# Substitutions in a nanobody against FucU

The target was the fucose operon FucU protein from Pseudomonadota.

Target sequence: MLRNIDPLLGPELLSVLRAMGHGEDIAIVDRNYPAMSAGPQLIRQDAADGPRVLDAILSVLPLDKGAQTVTRMEVRDKPAEILPVMSDFISVAKAHAPHLEVDSLPPTEFKERASKAVAIVVTGETRVYGNMLIRKGTLPV

Starting nanobody, numbered sequentially: QLQLVESGGGLVQAGGSMRLSCAASRNSDLNWMGWHRQAPGKQRELVAKIFYDYISWADSVKGRFTISRDNTKNTVYLQMNSLKVEDTAVYYCAAHSVGRENFYWGQGTQVTVSS

Co-folded model of the target and the binder:
Amino acid sequence: MLRNIDPLLGPELLSVLRAMGHGEDIAIVDRNYPAMSAGPQLIRQDAADGPRVLDAILSVLPLDKGAQTVTRMEVRDKPAEILPVMSDFISVAKAHAPHLEVDSLPPTEFKERASKAVAIVVTGETRVYGNMLIRKGTLPV
Amino acid sequence: QLQLVESGGGLVQAGGSMRLSCAASRNSDLNWMGWHRQAPGKQRELVAKIFYDYISWADSVKGRFTISRDNTKNTVYLQMNSLKVEDTAVYYCAAHSVGRENFYWGQGTQVTVSS
Repeated sequence: MLRNIDPLLGPELLSVLRAMGHGEDIAIVDRNYPAMSAGPQLIRQDAADGPRVLDAILSVLPLDKGAQTVTRMEVRDKPAEILPVMSDFISVAKAHAPHLEVDSLPPTEFKERASKAVAIVVTGETRVYGNMLIRKGTLPV
Repeated sequence: QLQLVESGGGLVQAGGSMRLSCAASRNSDLNWMGWHRQAPGKQRELVAKIFYDYISWADSVKGRFTISRDNTKNTVYLQMNSLKVEDTAVYYCAAHSVGRENFYWGQGTQVTVSS
């Protein structure tokens, strides 16, 4: 345990978050996401749901500016549909960045972009489409 | 519709204390409750929150502010101690209800810390 660090941020996840450069992505995915075959380093957070893991990450990770900073996976063939899990993710992201526009990608495009992330964090989230991409920004000097 | 009502703001001298309260208008499955603030000419920033059972604070208020929740009253409190002039801002209560896309925001309460 560290002072002022969310206990969900274990050594493996902290190492990745600290090492990420400006504009690099990390993915936060539900329990059923095909993370083992996706390519990036897999980090497991089985005891927490997706929104809780997102909140922990955003407590230390600055968000990028512009488009595709926080990106949800769309429901297949229903790009405008917002499921309850997505509402939870969006609410957490906007709590950290109130002016944020949350973008979306179709599942195939989401998975393609996630395959280039620095890591994929598999959560205990049981709700389908519980998947987000987060792009690291910079801290003001 | 869910409404958040803040109370407790006002004028205080540096080094003083103040407590803000925010009551939710009805029982809801609120998994996120907290406080943001906006100083003149600055963007709104997170101050403190309770998310499920996890509490966190912005670095600038760590050790000085305490957040708590009374579930029987659907009320969240922000206890502000050792206030500094830079804590001067409009303080907004915020909450998230399960399955909703947006945060619910209060109207804001002014906190002014004089030197």

Every structure and every effect on binding described here came from a computer prediction, and none was measured.

## Candidate 1: p.Arg100Thr

This substitution replaced Arg100 in the binder's CDR3 loop, whose contacts were unknown because the starting design could not be placed reliably on the target. The takeaway for p.Arg100Thr was that predicted binding improved greatly, making it the current lead.

The Thr100 backbone hydrogen-bonded to target Ser87. Removing a long, charged side chain may have let the loop settle against that helix.

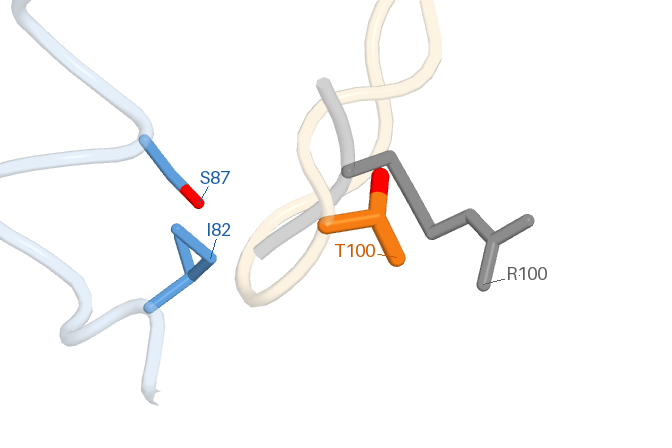
The p.Arg100Thr site, with the old binder overlaid on the new pose, the old side chain gray, the new one orange, and target Ile82 and Ser87 blue. In every panel, a dashed line is a polar contact in that particular model; the text goes by what most predictions agree on, which may be fewer bonds.

## Candidate 2: p.Tyr52Arg

Binder Tyr52, in CDR2, lay against target Asp88 and hydrogen-bonded to it. Predicted binding with p.Tyr52Arg worsened sharply, and tyrosine stayed.

The complex could no longer be modelled reliably. Arginine might seem a natural partner for aspartate, but the ring's fit probably mattered more than an opposite charge.

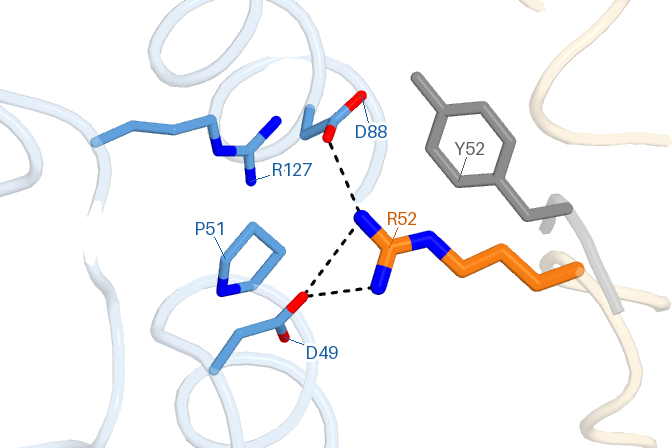
The p.Tyr52Arg site with target Asp49, Pro51, Asp88 and Arg127.

## Candidate 3: p.His96Gly and p.Ser97Glu

In CDR3, His96 rested against target Ser87, Ile90 and Ser91, hydrogen-bonding to the last, while binder Ser97 grazed target Ser87. In the double mutant, predicted binding was greatly enhanced, and it became the current lead.

Gly96 and Glu97 only brushed the target, but binder Asn31 gained a hydrogen bond to the target's Ser87 backbone, and binder Tyr54 gained one to target Arg52. The pair may have helped the other loops seat, though neither substitution could be credited alone.

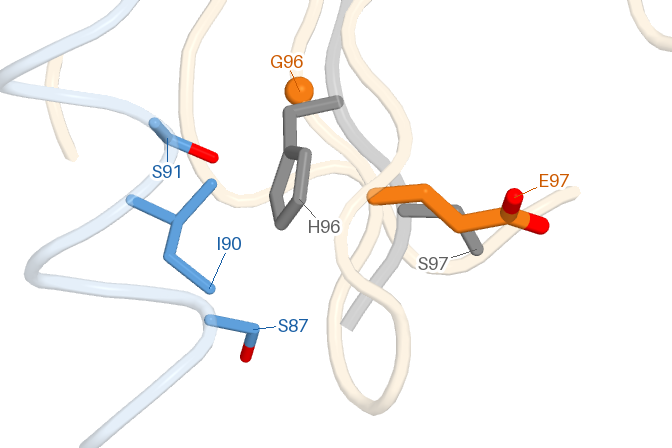
The p.His96Gly and p.Ser97Glu sites with target Ser87, Ile90 and Ser91.

## Candidate 4: p.Tyr54Phe

Tyr54, in CDR2, leaned on target Arg52 and hydrogen-bonded to it. Introducing p.Tyr54Phe gave no real shift in predicted binding, and it was not kept.

Phenylalanine preserved the packing without the bond, suggesting that the hydroxyl added little.

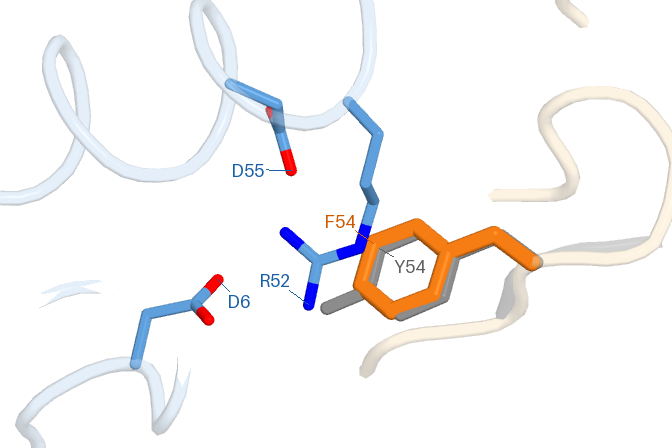
The p.Tyr54Phe site with target Asp6, Arg52 and Asp55.

## Candidate 5: p.Trp32Leu

Trp32, in CDR1, sat against target Ser91 and Ala95. For p.Trp32Leu, the takeaway was improved predicted binding, and this became the current lead.

Leucine kept both contacts. Binder Tyr54 gained a hydrogen bond to target Asp6, while binder Glu101 lost a salt bridge to target Arg72. A smaller hydrophobic side chain probably fitted this helix face more comfortably.

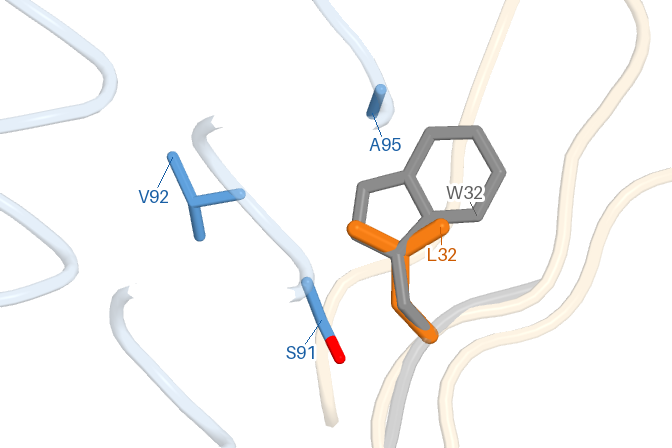
The p.Trp32Leu site with target Ser91, Val92 and Ala95.

## Candidate 6: p.Tyr54Arg

Binder Tyr54 now hydrogen-bonded to target Asp6 and Arg52 and packed against the latter. Predicted binding with p.Tyr54Arg held, leaving the current lead unchanged.

Arginine kept the packing but lost both bonds and brought two positive charges together. Binder Thr100 regained a backbone bond to target Ser87, which may have compensated.

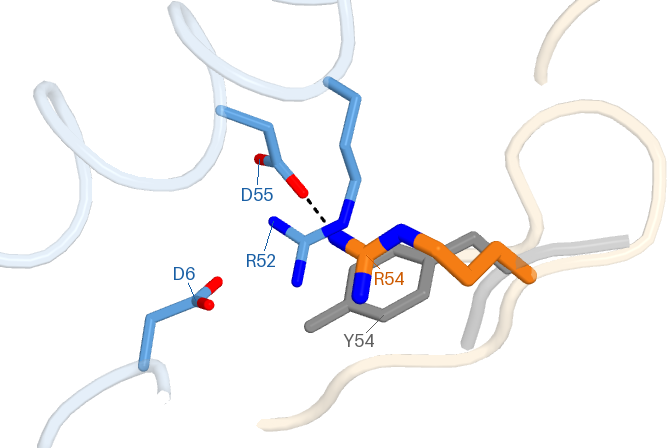
The p.Tyr54Arg site with target Asp6, Arg52 and Asp55.

## Candidate 7: p.Leu32Phe and p.Phe103Tyr

Binder Leu32 touched target Ser91 and Ala95, and Phe103 in CDR3 touched both plus target Lys94. This mutant's predicted binding was diminished, and the pair was dropped.

Both new residues lost contact with target Ser91, and binder Tyr54 lost its hydrogen bonds. Extra bulk may have displaced the binder, though this candidate could not separate the two effects.

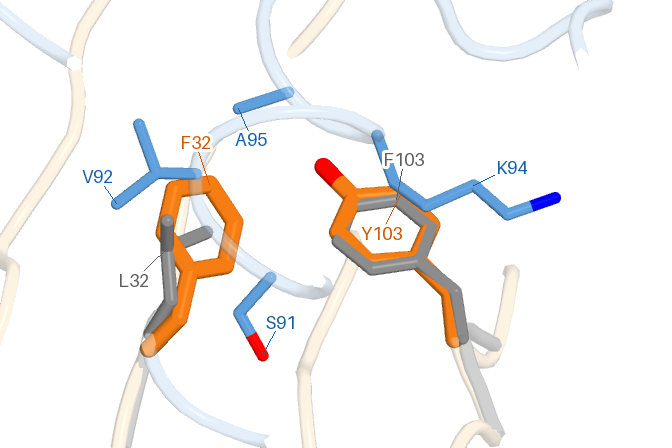
The p.Leu32Phe and p.Phe103Tyr sites with target Ser91, Val92, Lys94 and Ala95.

## Candidate 8: p.Gly99Leu

Gly99, in CDR3, hydrogen-bonded through its backbone to target Ser87. Introducing p.Gly99Leu left predicted binding about the same, so glycine stayed.

Leucine retained the bond and reached target Leu83 and Pro84, but binder Val98 lost its contact with that proline. One contact apparently replaced another.

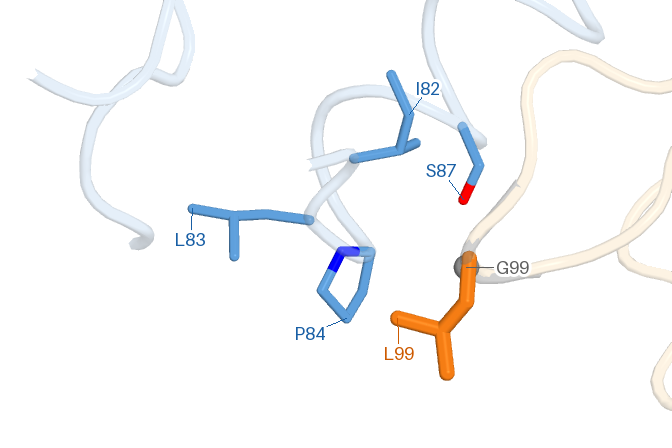
The p.Gly99Leu site with target Ile82, Leu83, Pro84 and Ser87.

## Candidate 9: p.Glu101Leu

Glu101, in CDR3, lay against target Ile82 and Ile90, with a backbone hydrogen bond to target Lys94. The takeaway for p.Glu101Leu was that predicted binding held steady, and it was not adopted.

Leucine kept those contacts and added target Val102. It suited this hydrophobic patch chemically, so the contacts did not explain the absence of a gain.

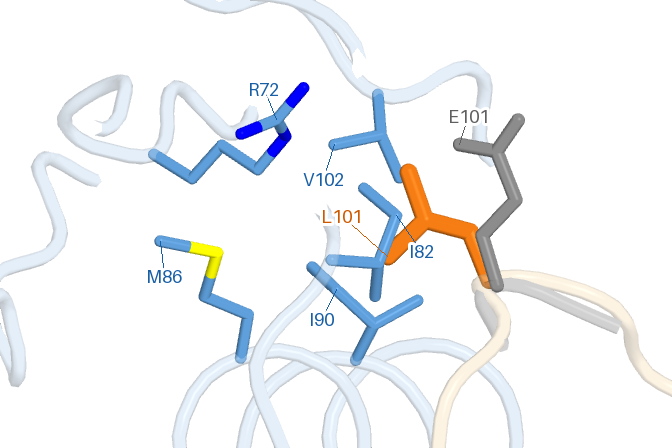
The p.Glu101Leu site with target Arg72, Ile82, Met86, Ile90 and Val102.

## Candidate 10: p.Phe103Tyr

Binder Phe103, which contacted target Ser91, Lys94 and Ala95, was now changed alone. Modelled binding with p.Phe103Tyr held, and the current lead stood.

Tyrosine lost the Ser91 contact. On the binder, His36 and Glu101 lost hydrogen bonds to the target, while Thr100 gained one. This neutral result suggested that candidate 7 had suffered from p.Leu32Phe or from the combination.

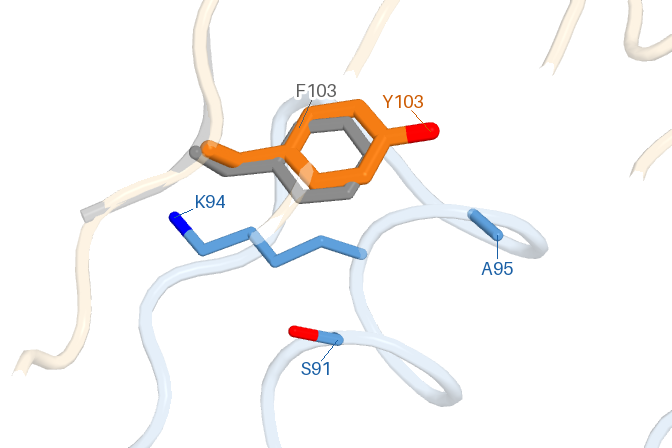
The p.Phe103Tyr site with target Ser91, Lys94 and Ala95.

## Candidate 11: p.Lys49Leu

Lys49, in CDR2, formed a salt bridge with target Asp55 and rested on target Ala95. In the p.Lys49Leu mutant, predicted binding was preserved, and lysine stayed.

Leucine only skimmed those residues. Binder Leu32 reached target Val92 and binder Tyr54 hydrogen-bonded to target Asp55, perhaps offsetting the lost bridge.

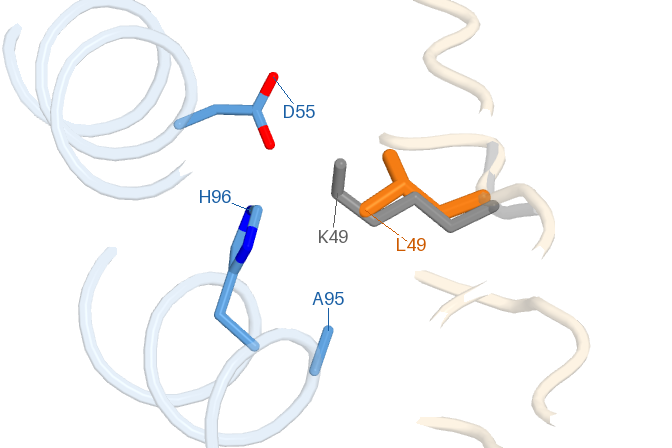
The p.Lys49Leu site with target Asp55, Ala95 and His96.

## Candidate 12: p.Lys49Tyr and p.Glu101Leu

Binder Lys49 paired with target Asp55, while binder Glu101 met target Ile82, Ile90 and Lys94. Introducing both substitutions brought no clear shift in predicted binding, and neither was kept.

Tyr49 hydrogen-bonded to target Asp55 and His96, and Leu101 added target Met86 and Val102. Binder Tyr54 and Ser56 also bonded to target Asp55, but Tyr54 gave up its earlier bonds. The interface seemed to have rearranged without net benefit.

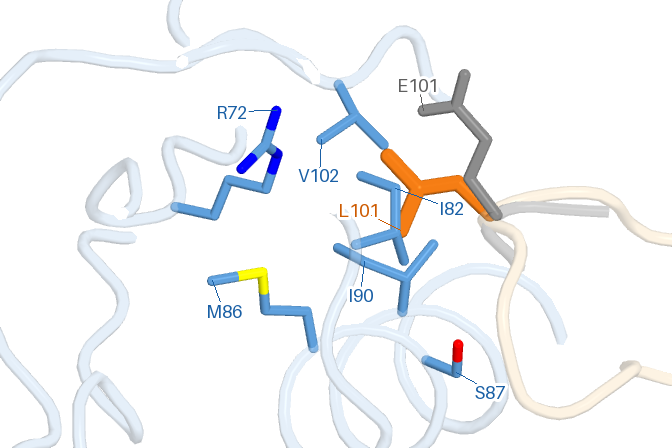
The p.Glu101Leu site with target Arg72, Ile82, Met86, Ser87, Ile90 and Val102.

## Candidate 13: p.Phe51Asn and p.Gly99Tyr

Phe51, in CDR2, nestled against target Pro51, Asp88 and Val92, while the binder's Gly99 backbone bonded to target Ser87. The takeaway for this pair was that predicted binding deteriorated severely, and both were dropped.

Asn51 merely grazed target Val92, and binder Tyr54 lost its bond to target Asp6. Tyr99 kept the backbone bond and touched target Pro84. Losing the aromatic packing of Phe51 was the likelier cause, although neither substitution was tested alone.

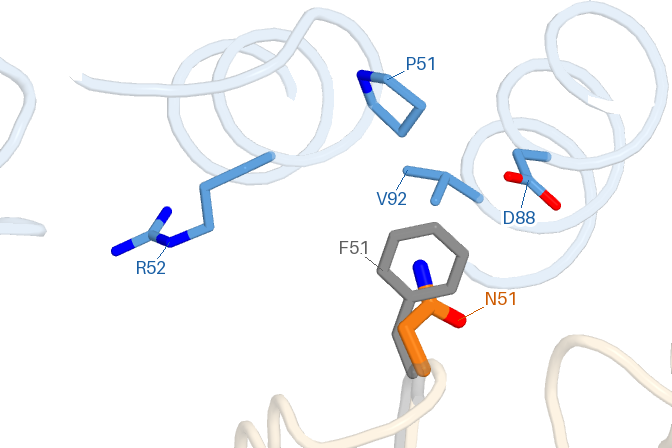
The p.Phe51Asn site with target Pro51, Arg52, Asp88 and Val92.

## Candidate 14: p.Gly99Ser

This substitution added a small polar side chain at binder Gly99, whose backbone bonded to target Ser87. Computed binding with p.Gly99Ser held, and glycine remained.

Serine made the same bond, as leucine and tyrosine had, suggesting that this contact needed no particular side chain.

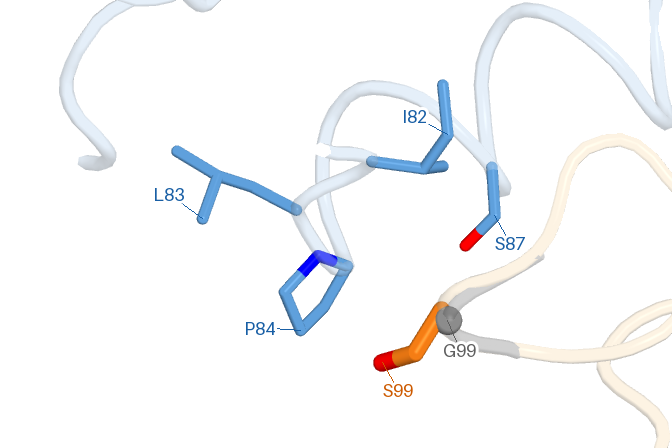
The p.Gly99Ser site with target Ile82, Leu83, Pro84 and Ser87.

## Candidate 15: p.Tyr54Arg and p.Trp57Tyr

In CDR2, Tyr54 hydrogen-bonded to target Asp6 and Arg52, whereas binder Trp57 had no consistent partner on the target. The double mutant's predicted binding was preserved, and the current lead stayed.

Arg54 again lay against the like-charged target Arg52, and binder Tyr57 made no lasting contact. Both positions appeared tolerant of these changes.

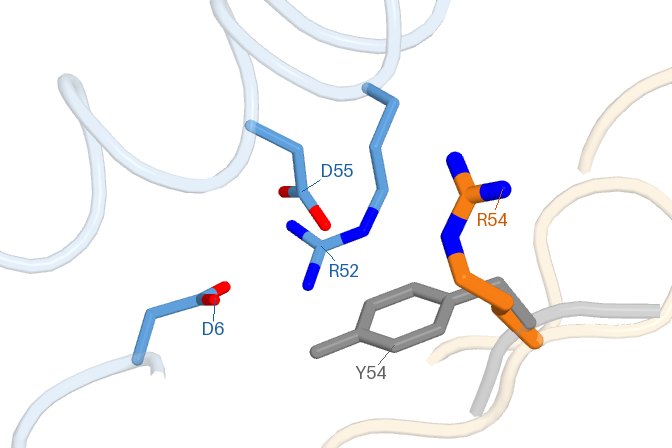
The p.Tyr54Arg site with target Asp6, Arg52 and Asp55.

## The design with p.Trp32Leu, p.His96Gly, p.Ser97Glu and p.Arg100Thr

Candidate 5 was the best overall, with a confidently modelled interface and far better predicted binding than the start.

Final sequence: QLQLVESGGGLVQAGGSMRLSCAASRNSDLNLMGWHRQAPGKQRELVAKIFYDYISWADSVKGRFTISRDNTKNTVYLQMNSLKVEDTAVYYCAAGEVGTENFYWGQGTQVTVSS

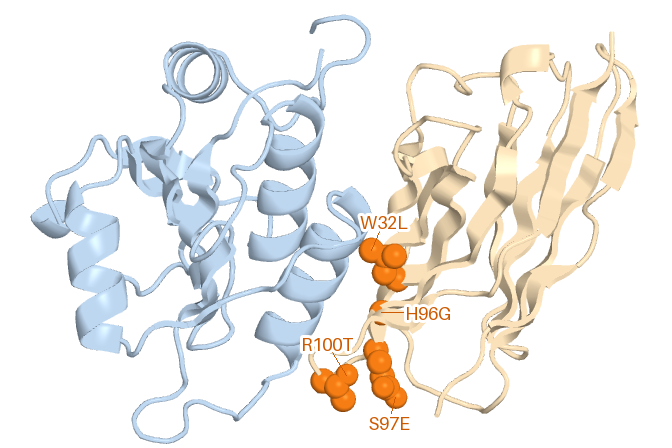
The whole final complex, with the target pale blue, the binder pale orange and the substituted side chains as orange spheres.

## What the predictions favored

The predictions favored a binder that gripped the target helix around Ser87 to Ala95. Binder Leu32, Phe51, Tyr52 and Phe103 supplied packing, while Asn31, His36, Tyr52 and the backbones of Gly99 and Glu101 supplied hydrogen bonds.

On the binder, the preferred pattern was a medium hydrophobic side chain at 32, tyrosine at 52, probably an aromatic ring at 51, threonine over arginine at 100, and Gly96 together with Glu97. Either phenylalanine or tyrosine served at 103. Positions 49, 54, 99 and 101 accepted other side chains, but extra contacts there brought no predicted gain.

The predictions argued against arginine at 52 or 100, bulky aromatics at 32, and the pairing of Asn51 with Tyr99.